Substitutions in a minibinder against phosphoglycerate mutase

The target is 2,3-bisphosphoglycerate-dependent phosphoglycerate mutase from Bacillales.

Target sequence: MKGSEKTFYLIRHCQAEGQHPQAELTVEGRAQADRLARFFAQVEISYIVSSPYVRAIESIEPTLKQKGLELNTDIRLSERVLGLGNLPDWLDHLERSFNNMELKLAGGESGSEAAERGIAAVSAVPHQSIVVTYGNLLALLLNHWDPGFGFAEWRNLSNPDIFKITHDGQSAIVERVWN

Starting binder sequence: DDDEELDRENIATLRKLFGIAYGDSSEALAKQVEKQYRQLRETISPKEAFEFLARVALAIAAGSDYGIQ

Here is the predicted structure of the unmutated complex.
């Protein structure tokens, strides 16, 4: 790892009908998944890993077919758990969690805990990988390499979104490559 | 290894928790849960793996997805 450059792509899943693990992509989400496949048509990809939930898997399914690759899954790529239940002030809590990575609501993960598991998952992927995850975890991963990636940047994420990471084992270049 | 009994107990509990959370008692889901637990155990303790997966199951059951899609 150290001493050689690794490039990989972080993807936020396409638009889904809900947030339950079995929720499927919307009609628009399926069109977005086709656009992802078109984006990656000219990009060399050797490995694809996703969170194991339906909306994440469906987001990359057209790309899997196009590349002839098998899907790998990793539960460490699941969405960050901010807290239990419907949190009336969740947006404010989320904003504060970017400014205090140890903030941990009842039943939830701190930003540091979520980032730790996410980094462990992405550190294991080889060069030229696609990694499919969720908006909050994606932002925490990007914040790890680029501390300027915070709440405002999270709010500007789209469904889907793609970030290209070039990592030399010590530092990373983070580039948004989705338009 | 020394943790085999604890791993079996944790997996059994997690299969029940995820079954409740998904509303799905299928063997396919149960096998997926066991696979994910075993994968985590390659790098973390039985306690840490259980706590993480239990938190995930509880978040699913509670609908803790505050508009993130």
């Amino acid at each position: 790892m150290k001493g050689s450059e690794k490039t990989f792509y972080l993807i936020r899943h396409c638009q889904a009908e809900g947030q339950h693990p079995q929720a499927e992509l919307t009609v628009e989400g399926r069109a977005q998944a086709d656009r992802l496949a078109r984006f990656f048509a000219q990009v060399e990809i050797s490995y694809i890993v996703s969170s194991p939930y339906v909306r994440a898997i469906e987001s990359i399914e057209p790309t899997l077919k196009q590349k002839g690759l098998e899907l790998n899954t990793d539960i460490r790529l699941s969405e960050r758990v901010l807290g239990l239940g419907n949190l009336p002030d969740w947006l404010d809590h989320l904003e504060r969690s970017f400014n205090n990575m140890e903030l941990k609501l009842a039943g939830g993960e701190s930003g540091s805990e979520a980032a730790e598991r996410g980094i462990a998952a992405v550190s294991a992927v080889p060069h030229q990988s696609i990694v499919v995850t969720y908006g909050n975890l994606l932002a925490l991963l990007l914040n790890h390499w680029d501390p300027g990636f915070g709440f405002a940047e999270w709010r500007n994420l789209s469904n889907p979104d793609i970030f290209k990471i070039t990592h030399d084992g010590q530092s990373a270049i983070v580039e948004r490559v989705w338009n | 290894d020394d943790d085999e009994e604890l791993d079996r107990e944790n997996i059994a509990t997690l299969r029940k928790l995820f079954g409740i959370a998904y509303g799905d008692s299928s063997e396919a889901l149960a096998k997926q849960v066991e696979k994910q637990y075993r994968q985590l155990r390659e790098t973390i303790s039985p306690k840490e793996a259980f706590e993480f997966l239990a938190r995930v199951a509880l978040a699913i059951a509670a609908g803790s997805d505050y508009g993130i899609q």

All structures and binding effects described here are predicted by computation rather than measured in a laboratory.

1. Binder R55, in helix 3, lies against target V81, G107, G108 and E109 and hydrogen-bonds to the G108 backbone, close to the like-charged K104. Which better describes the R55H variant: a stronger binder than the starting design, or a weaker one? Prediction: A far weaker one. No reliable bound arrangement emerges. Histidine is shorter and mostly neutral, so it probably cannot match arginine's reach to the target backbone or its attraction to E109.

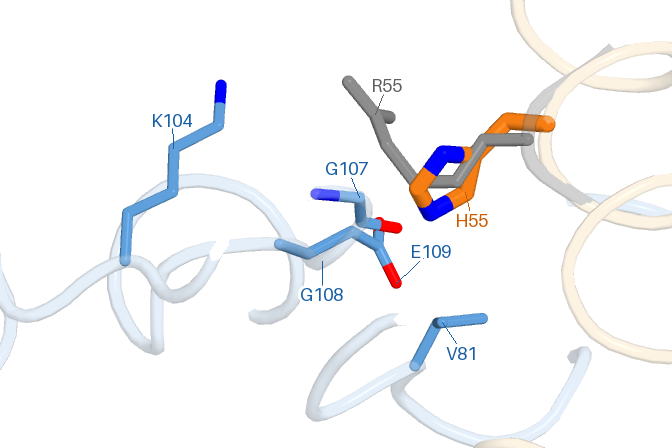
R55H near target V81, K104, G108 and E109, with the old side chain gray, the new one orange and target residues blue. Only one of the repeated predictions is pictured each time, with dashes for its possible hydrogen bonds; some don't hold up in repeat predictions, and the text doesn't count them.

2. In the binder's terminal loop, Y66 touches target L82, L87 and W90 and hydrogen-bonds to the backbone of L82 and G83, while binder G67 grazes target Q19. Is it true, as my colleague thinks, that Y66D/G67E binds more poorly than the starting design? Prediction: Yes, your colleague is right. The binder's placement becomes uncertain. Two new acids may suit this partly hydrophobic surface poorly, though their effects cannot be separated.

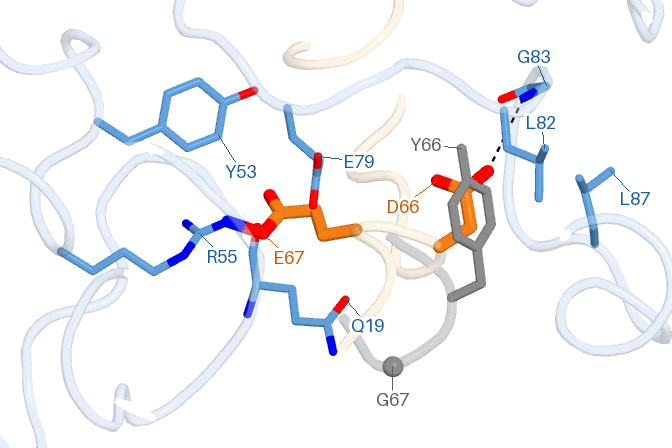
Y66D/G67E with target Q19, R55, E79, L82, G83 and L87.

3. Binder Y22, in helix 1, rests on target P21 and Q22. Should Y22F go into the affinity-maturation round? Prediction: No; it seems to undermine binding. Phenylalanine lacks only the hydroxyl, which makes no hydrogen bond to the target in the starting model. With no dependable structure for the variant, the contacts leave this loss unexplained.

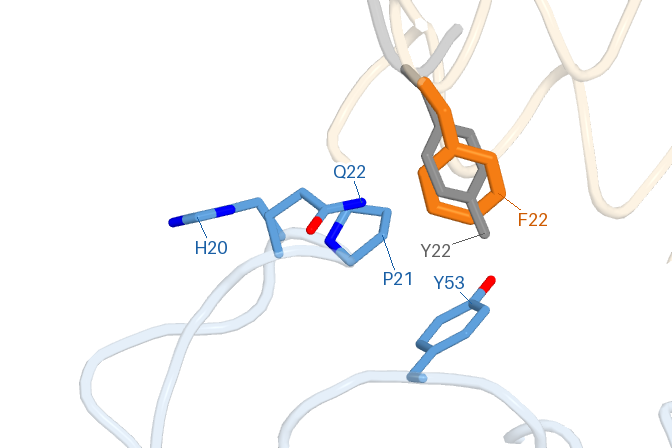
Y22F with target H20, P21, Q22 and Y53.

4. The binder's last residue, Q69, touches target Q19 and hydrogen-bonds through its backbone to target R12. Can I order Q69D without worrying about losing binding? Prediction: Yes, binding should improve. D69 keeps those contacts and adds a salt bridge to target R55, a hydrogen bond to H13, packing against H13 and Y134, and a backbone hydrogen bond with G135. The backbone of binder I68 also gains a bond to target W154. This basic pocket apparently welcomes a carboxylate despite nearby target E79. Q69D is carried forward.

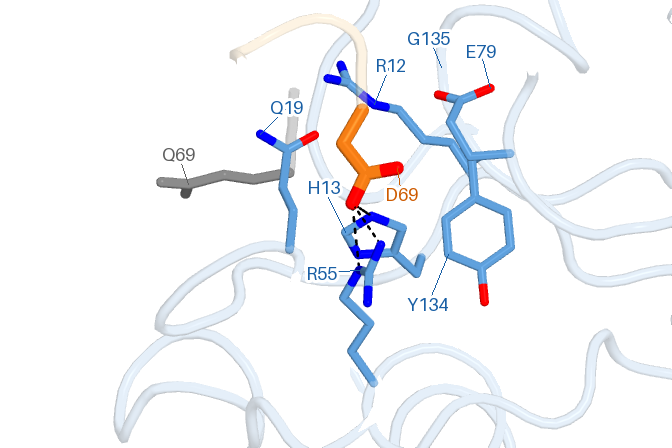
Q69D with target R12, H13, R55, E79, Y134 and G135.

5. Binder A59 meets target V81, while binder I68 nestles among target E79, L82, W90, L94 and N136, its backbone bonding to N136 and W154. Is A59T/I68Y a stronger binder than the best design so far, or a weaker one? Prediction: A much weaker one. The complex cannot be modelled with confidence. Both substitutions add bulk and a hydroxyl against nonpolar side chains, so crowding at either site is plausible.

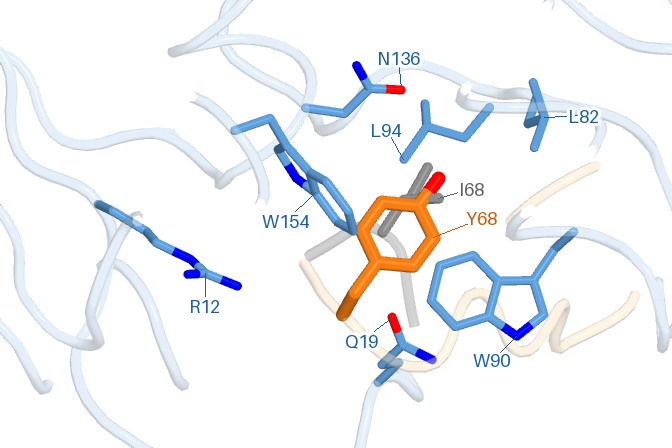
I68Y with target L82, W90, L94, N136 and W154.

6. Binder R55 still contacts target V81 and the loop from G107 to E109. Is my colleague right that R55A binds more poorly than the best design so far? Prediction: Yes, far more poorly. The variant finds no convincing position on the target. Alanine removes any repulsion from target K104, but the packing and hydrogen bond of arginine seem to matter much more, as the histidine variant also suggests.

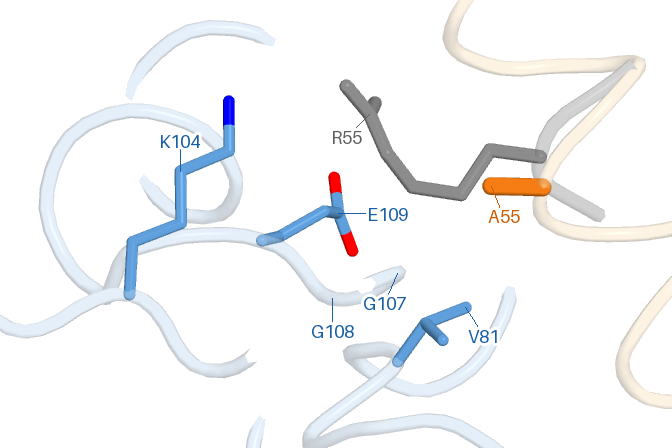
R55A with target V81, K104, G108 and E109.

7. Binder F52, in helix 3, presses against target I75 and R117. Should F52D go into the affinity-maturation round? Prediction: No; it seems to undermine binding severely. New contacts cannot be assigned reliably. Aspartate might look like a partner for target R117, but losing the broad ring and placing a charge beside hydrophobic I75 probably outweigh any attraction.

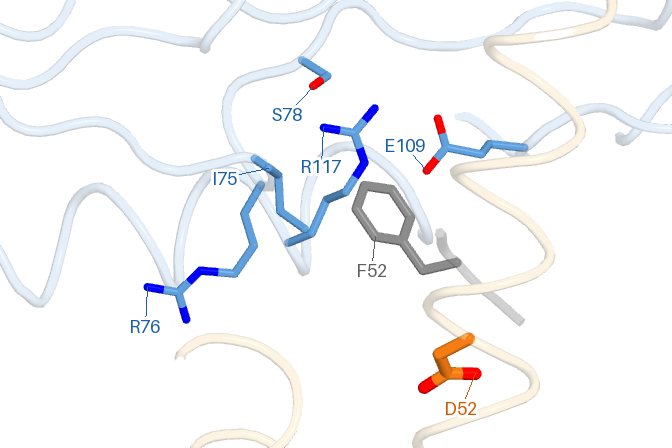
F52D with target I75, R76, E109 and R117.

8. Binder Q32, in helix 2, only brushes target P52. Binder Y66 retains its contacts with target L82, G83, L87 and W90, and its backbone now bonds to Q19. Can I order Q32L/Y66D without risking binding? Prediction: No, binding likely drops sharply. No clear binding mode remains. Y66D replaces the more engaged residue and has now appeared in two losing pairs, making it the likelier cause, although neither pair isolates it.

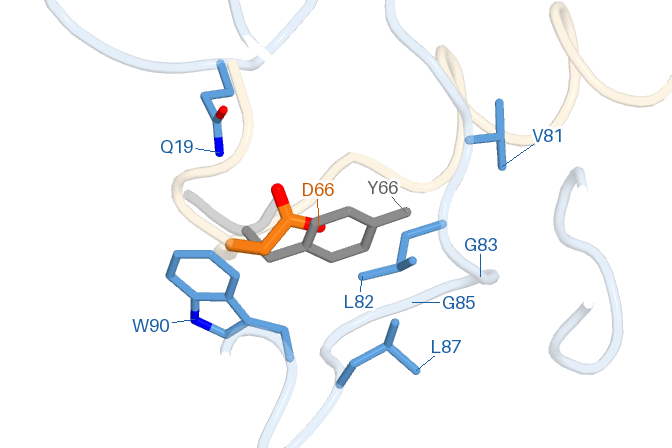
Y66D with target Q19, L82, G83, L87 and W90.

9. Binder Y22 leans on target P21, and binder L53, in helix 3, on target I75. Which describes Y22F/L53V: stronger than the best design so far, or weaker? Prediction: Far weaker. Its bound geometry is unresolved. Y22F is unfavorable alone in the starting design, and the shorter valine may add to the cost by falling short of target I75.

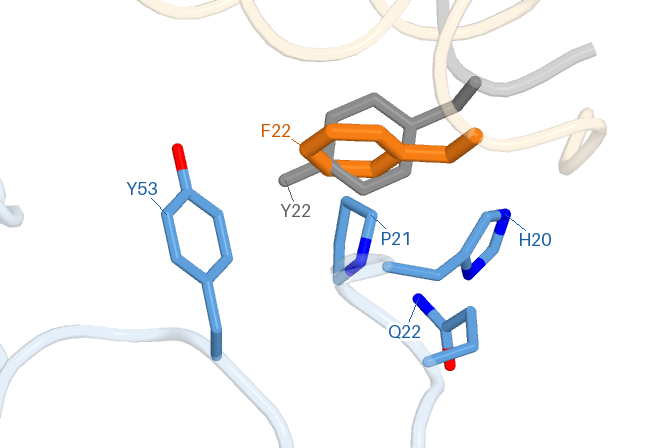
Y22F beside target H20, P21, Q22 and Y53.

10. Binder Q36, in helix 2, touches target I75 and hydrogen-bonds to its backbone and to T73. In the terminal loop, binder D65 hydrogen-bonds to target Q19. Does Q36D/D65N bind more poorly than the best design so far, as my colleague suspects? Prediction: Yes, it does. D36 still touches target I75 but loses the hydrogen bonds, N65 trades target Q19 for a backbone bond to N86, and binder S64 loses its packing with target G85. An acid near target D74 may be unwelcome, but either substitution could be responsible.

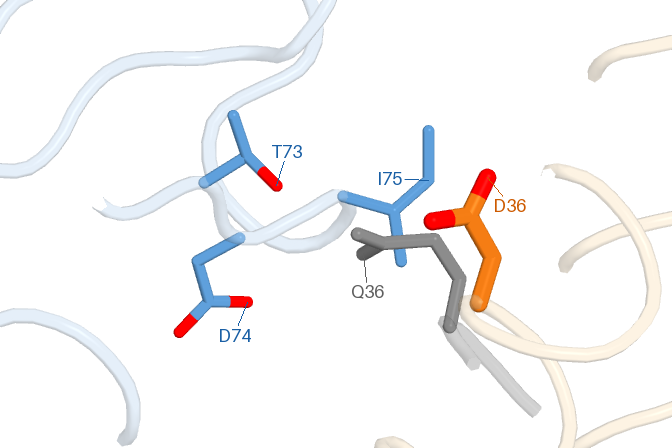
Q36D with target T73, D74 and I75.

11. Binder L40, in helix 2, contacts target I75 and R76. Does L40I belong in the affinity-maturation round? Prediction: No; it seems to weaken binding. I40 keeps target R76 but leaves I75, while binder Q36 gains a hydrogen bond to the backbone of target T73. Because the two isomers are similar in size and hydrophobicity, shape is the likely difficulty.

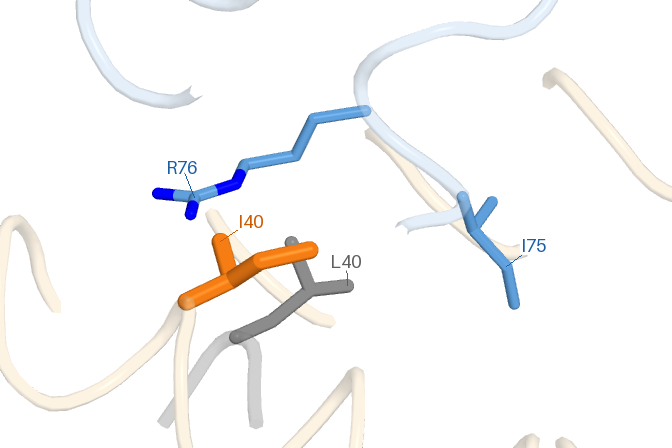
L40I with target I75 and R76.

12. Binder L40 therefore still spans target I75 and R76. Can I order L40V without worrying about losing binding? Prediction: Yes, binding should strengthen. Like isoleucine, valine touches only R76, but the surrounding contacts change. Binder F18 reaches target I75, binder T43 hydrogen-bonds to target R76, and binder F52 also meets R76, although binder S64 loses its bond to the target G83 backbone. The smaller side chain may let its neighbors settle closer in a way isoleucine does not. L40V joins Q69D.

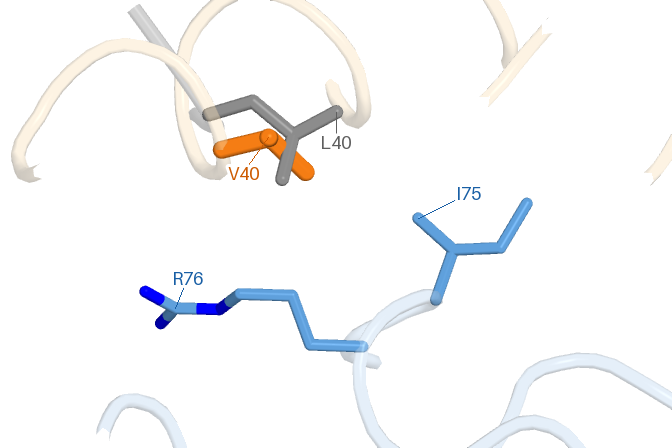
L40V with target I75 and R76.

13. Binder A62, late in helix 3, sits against target L84. Is A62L a stronger binder than the best design so far, or a weaker one? Prediction: Neither; it binds about equivalently. Leucine meets the same L84 and finds no further partner, which suggests room for a larger side chain but little reward. The substitution is not adopted here.

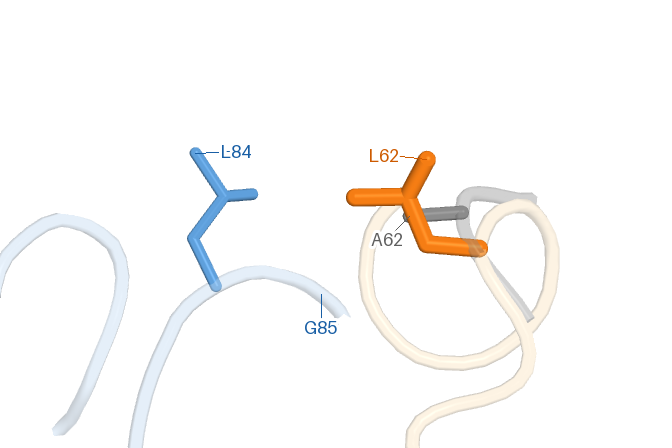
A62L with target L84 and G85.

14. Binder Y22 continues to rest on target P21. Is it true, as my colleague thinks, that Y22M binds more poorly than the best design so far? Prediction: No, it binds more strongly. M22 also contacts P21. A flexible chain may fit the proline ring better than a rigid aromatic one, but the contacts do not explain why methionine beats tyrosine while phenylalanine trails it. Y22M is kept.

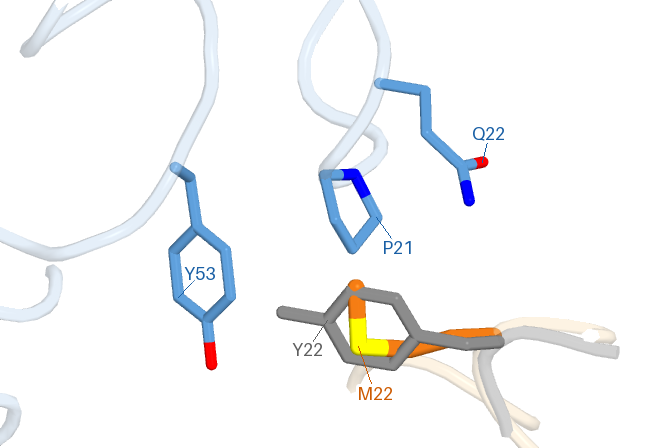
Y22M with target P21, Q22 and Y53.

15. Binder I44, in the loop after helix 2, has no lasting contact with the target, and binder A62 now only skims target L84 and G85. Should I44M/A62L go into the affinity-maturation round? Prediction: Yes; it seems to boost binding. M44 reaches target R76, binder L62 and L58 both meet target L84, and binder R55 gains a salt bridge to target E109, while binder Q36 loses its hydrogen bonds to target T73 and I75. The earlier neutral result for A62L points toward methionine's longer reach, but the background has changed and the two may cooperate. Both are carried forward.

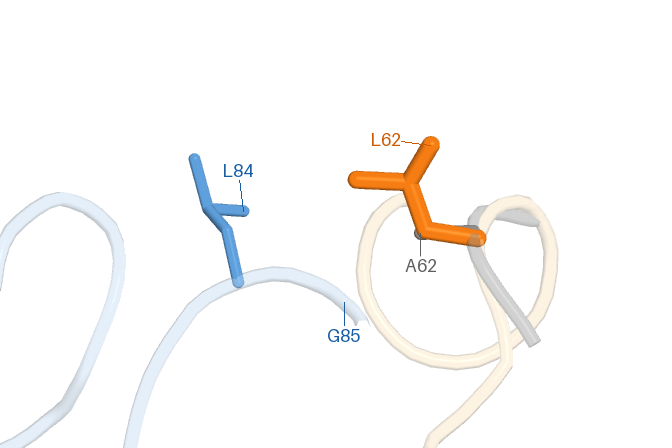
A62L beside target L84 and G85.

16. Binder Y66 lies against target L82, L87 and W90, with hydrogen bonds to Q19 and the G83 backbone. Can I order Y66N without sacrificing binding? Prediction: Yes, binding should hold roughly steady. N66 retains only its backbone bond to Q19 and its contact with W90. The ring thus appears dispensable in this design, so the losses with Y66D may reflect its charge, the accompanying substitutions or the earlier backgrounds. The best design so far keeps Y66.

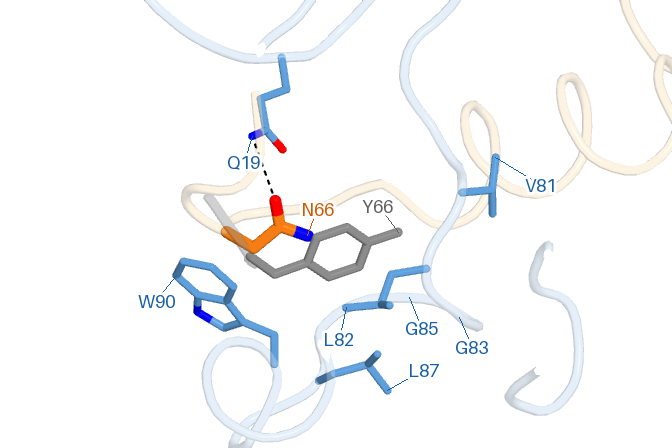
Y66N with target Q19, L82, G83, L87 and W90.

17. Binder F18, in helix 1, now makes only glancing contact with target Y53 and I75, while binder L58, in helix 3, rests on target L84. Which describes F18L/L58N: stronger than the best design so far, or weaker? Prediction: Weaker. L18 has no persistent partner on the target, and N58 scarcely reaches L84. Reduced hydrophobic contact is a likely cause, though each substitution's share is unknown.

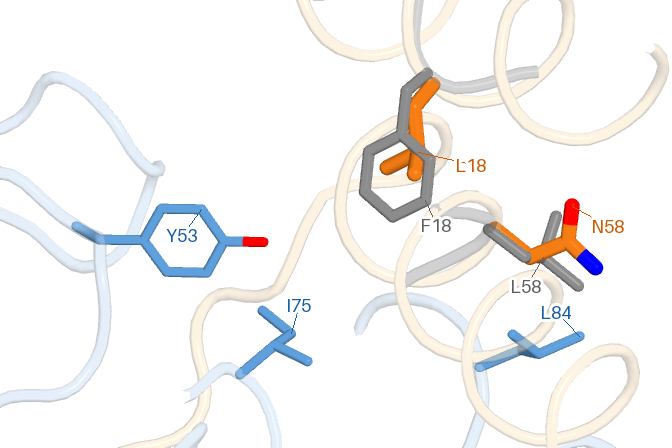
F18L/L58N with target Y53, I75 and L84.

18. Binder F52 contacts target I75, R76 and R117, while binder D65 lightly brushes target G85, N86, L87 and W90. Is my colleague right to think F52Q/D65P binds more poorly than the best design so far? Prediction: Yes, by a wide margin. No trustworthy complex results. Polar glutamine may fail to replace the ring's packing, and proline may distort the terminal loop; either could account for the drop.

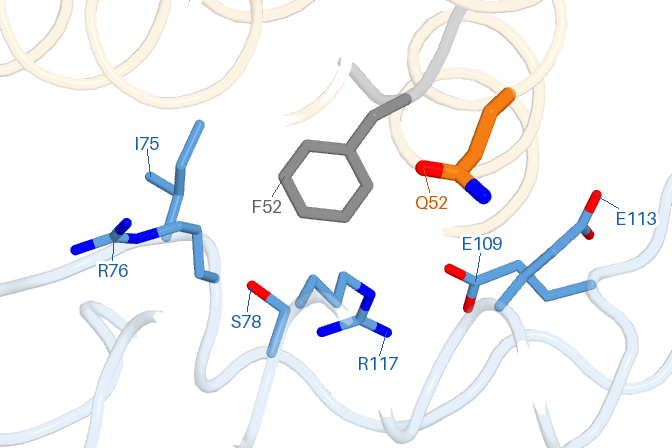
F52Q with target I75, R76, E113 and R117.

The best design overall is Y22M/L40V/I44M/A62L/Q69D. It is predicted to bind far better than the starting design, and its interface is modelled with confidence.

Final binder sequence: DDDEELDRENIATLRKLFGIAMGDSSEALAKQVEKQYRQVRETMSPKEAFEFLARVALAIALGSDYGID

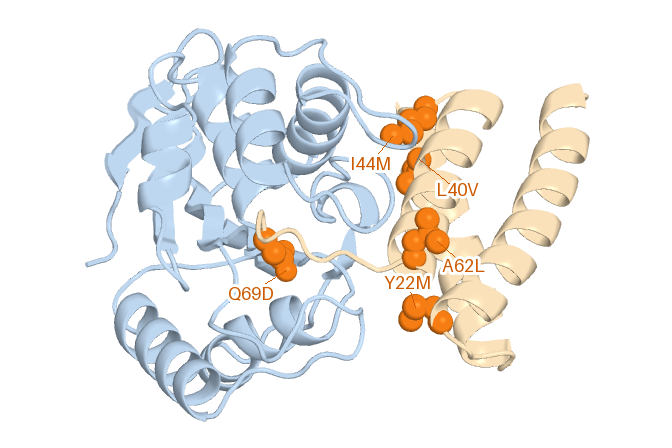
The whole final complex, with the target pale blue, the binder pale orange and side chains that differ from the start as orange spheres.

The predictions favor a binder anchored by helix 3 and the terminal loop. In the helix, they favor the nonpolar ring of F52 against target I75, R76 and R117, and a long, positive side chain at binder position 55 to reach target G108 and E109. At the chain's end, they favor aspartate at position 69, facing target R12, H13 and R55. Binder L53, L58, A59 and I68 supply nonpolar packing that seems worth keeping, though that evidence comes only from paired substitutions.

Around these anchors, the predictions favor methionine at binder position 22 against target P21, a compact valine at binder position 40 beside target R76, and binder M44 and L62 together, meeting target R76 and L84. Binder position 66 accepts tyrosine or asparagine in the final design.

They disfavor shortening binder R55, replacing its F52 with an acid or probably another polar residue, and using phenylalanine at 22 or isoleucine at 40. Paired substitutions also caution against extra bulk at binder positions 59 and 68 and against acids at 36, 66 and 67. Among these variants, added negative charge is predicted to help only at position 69, where the target offers both a salt bridge and hydrogen bonds.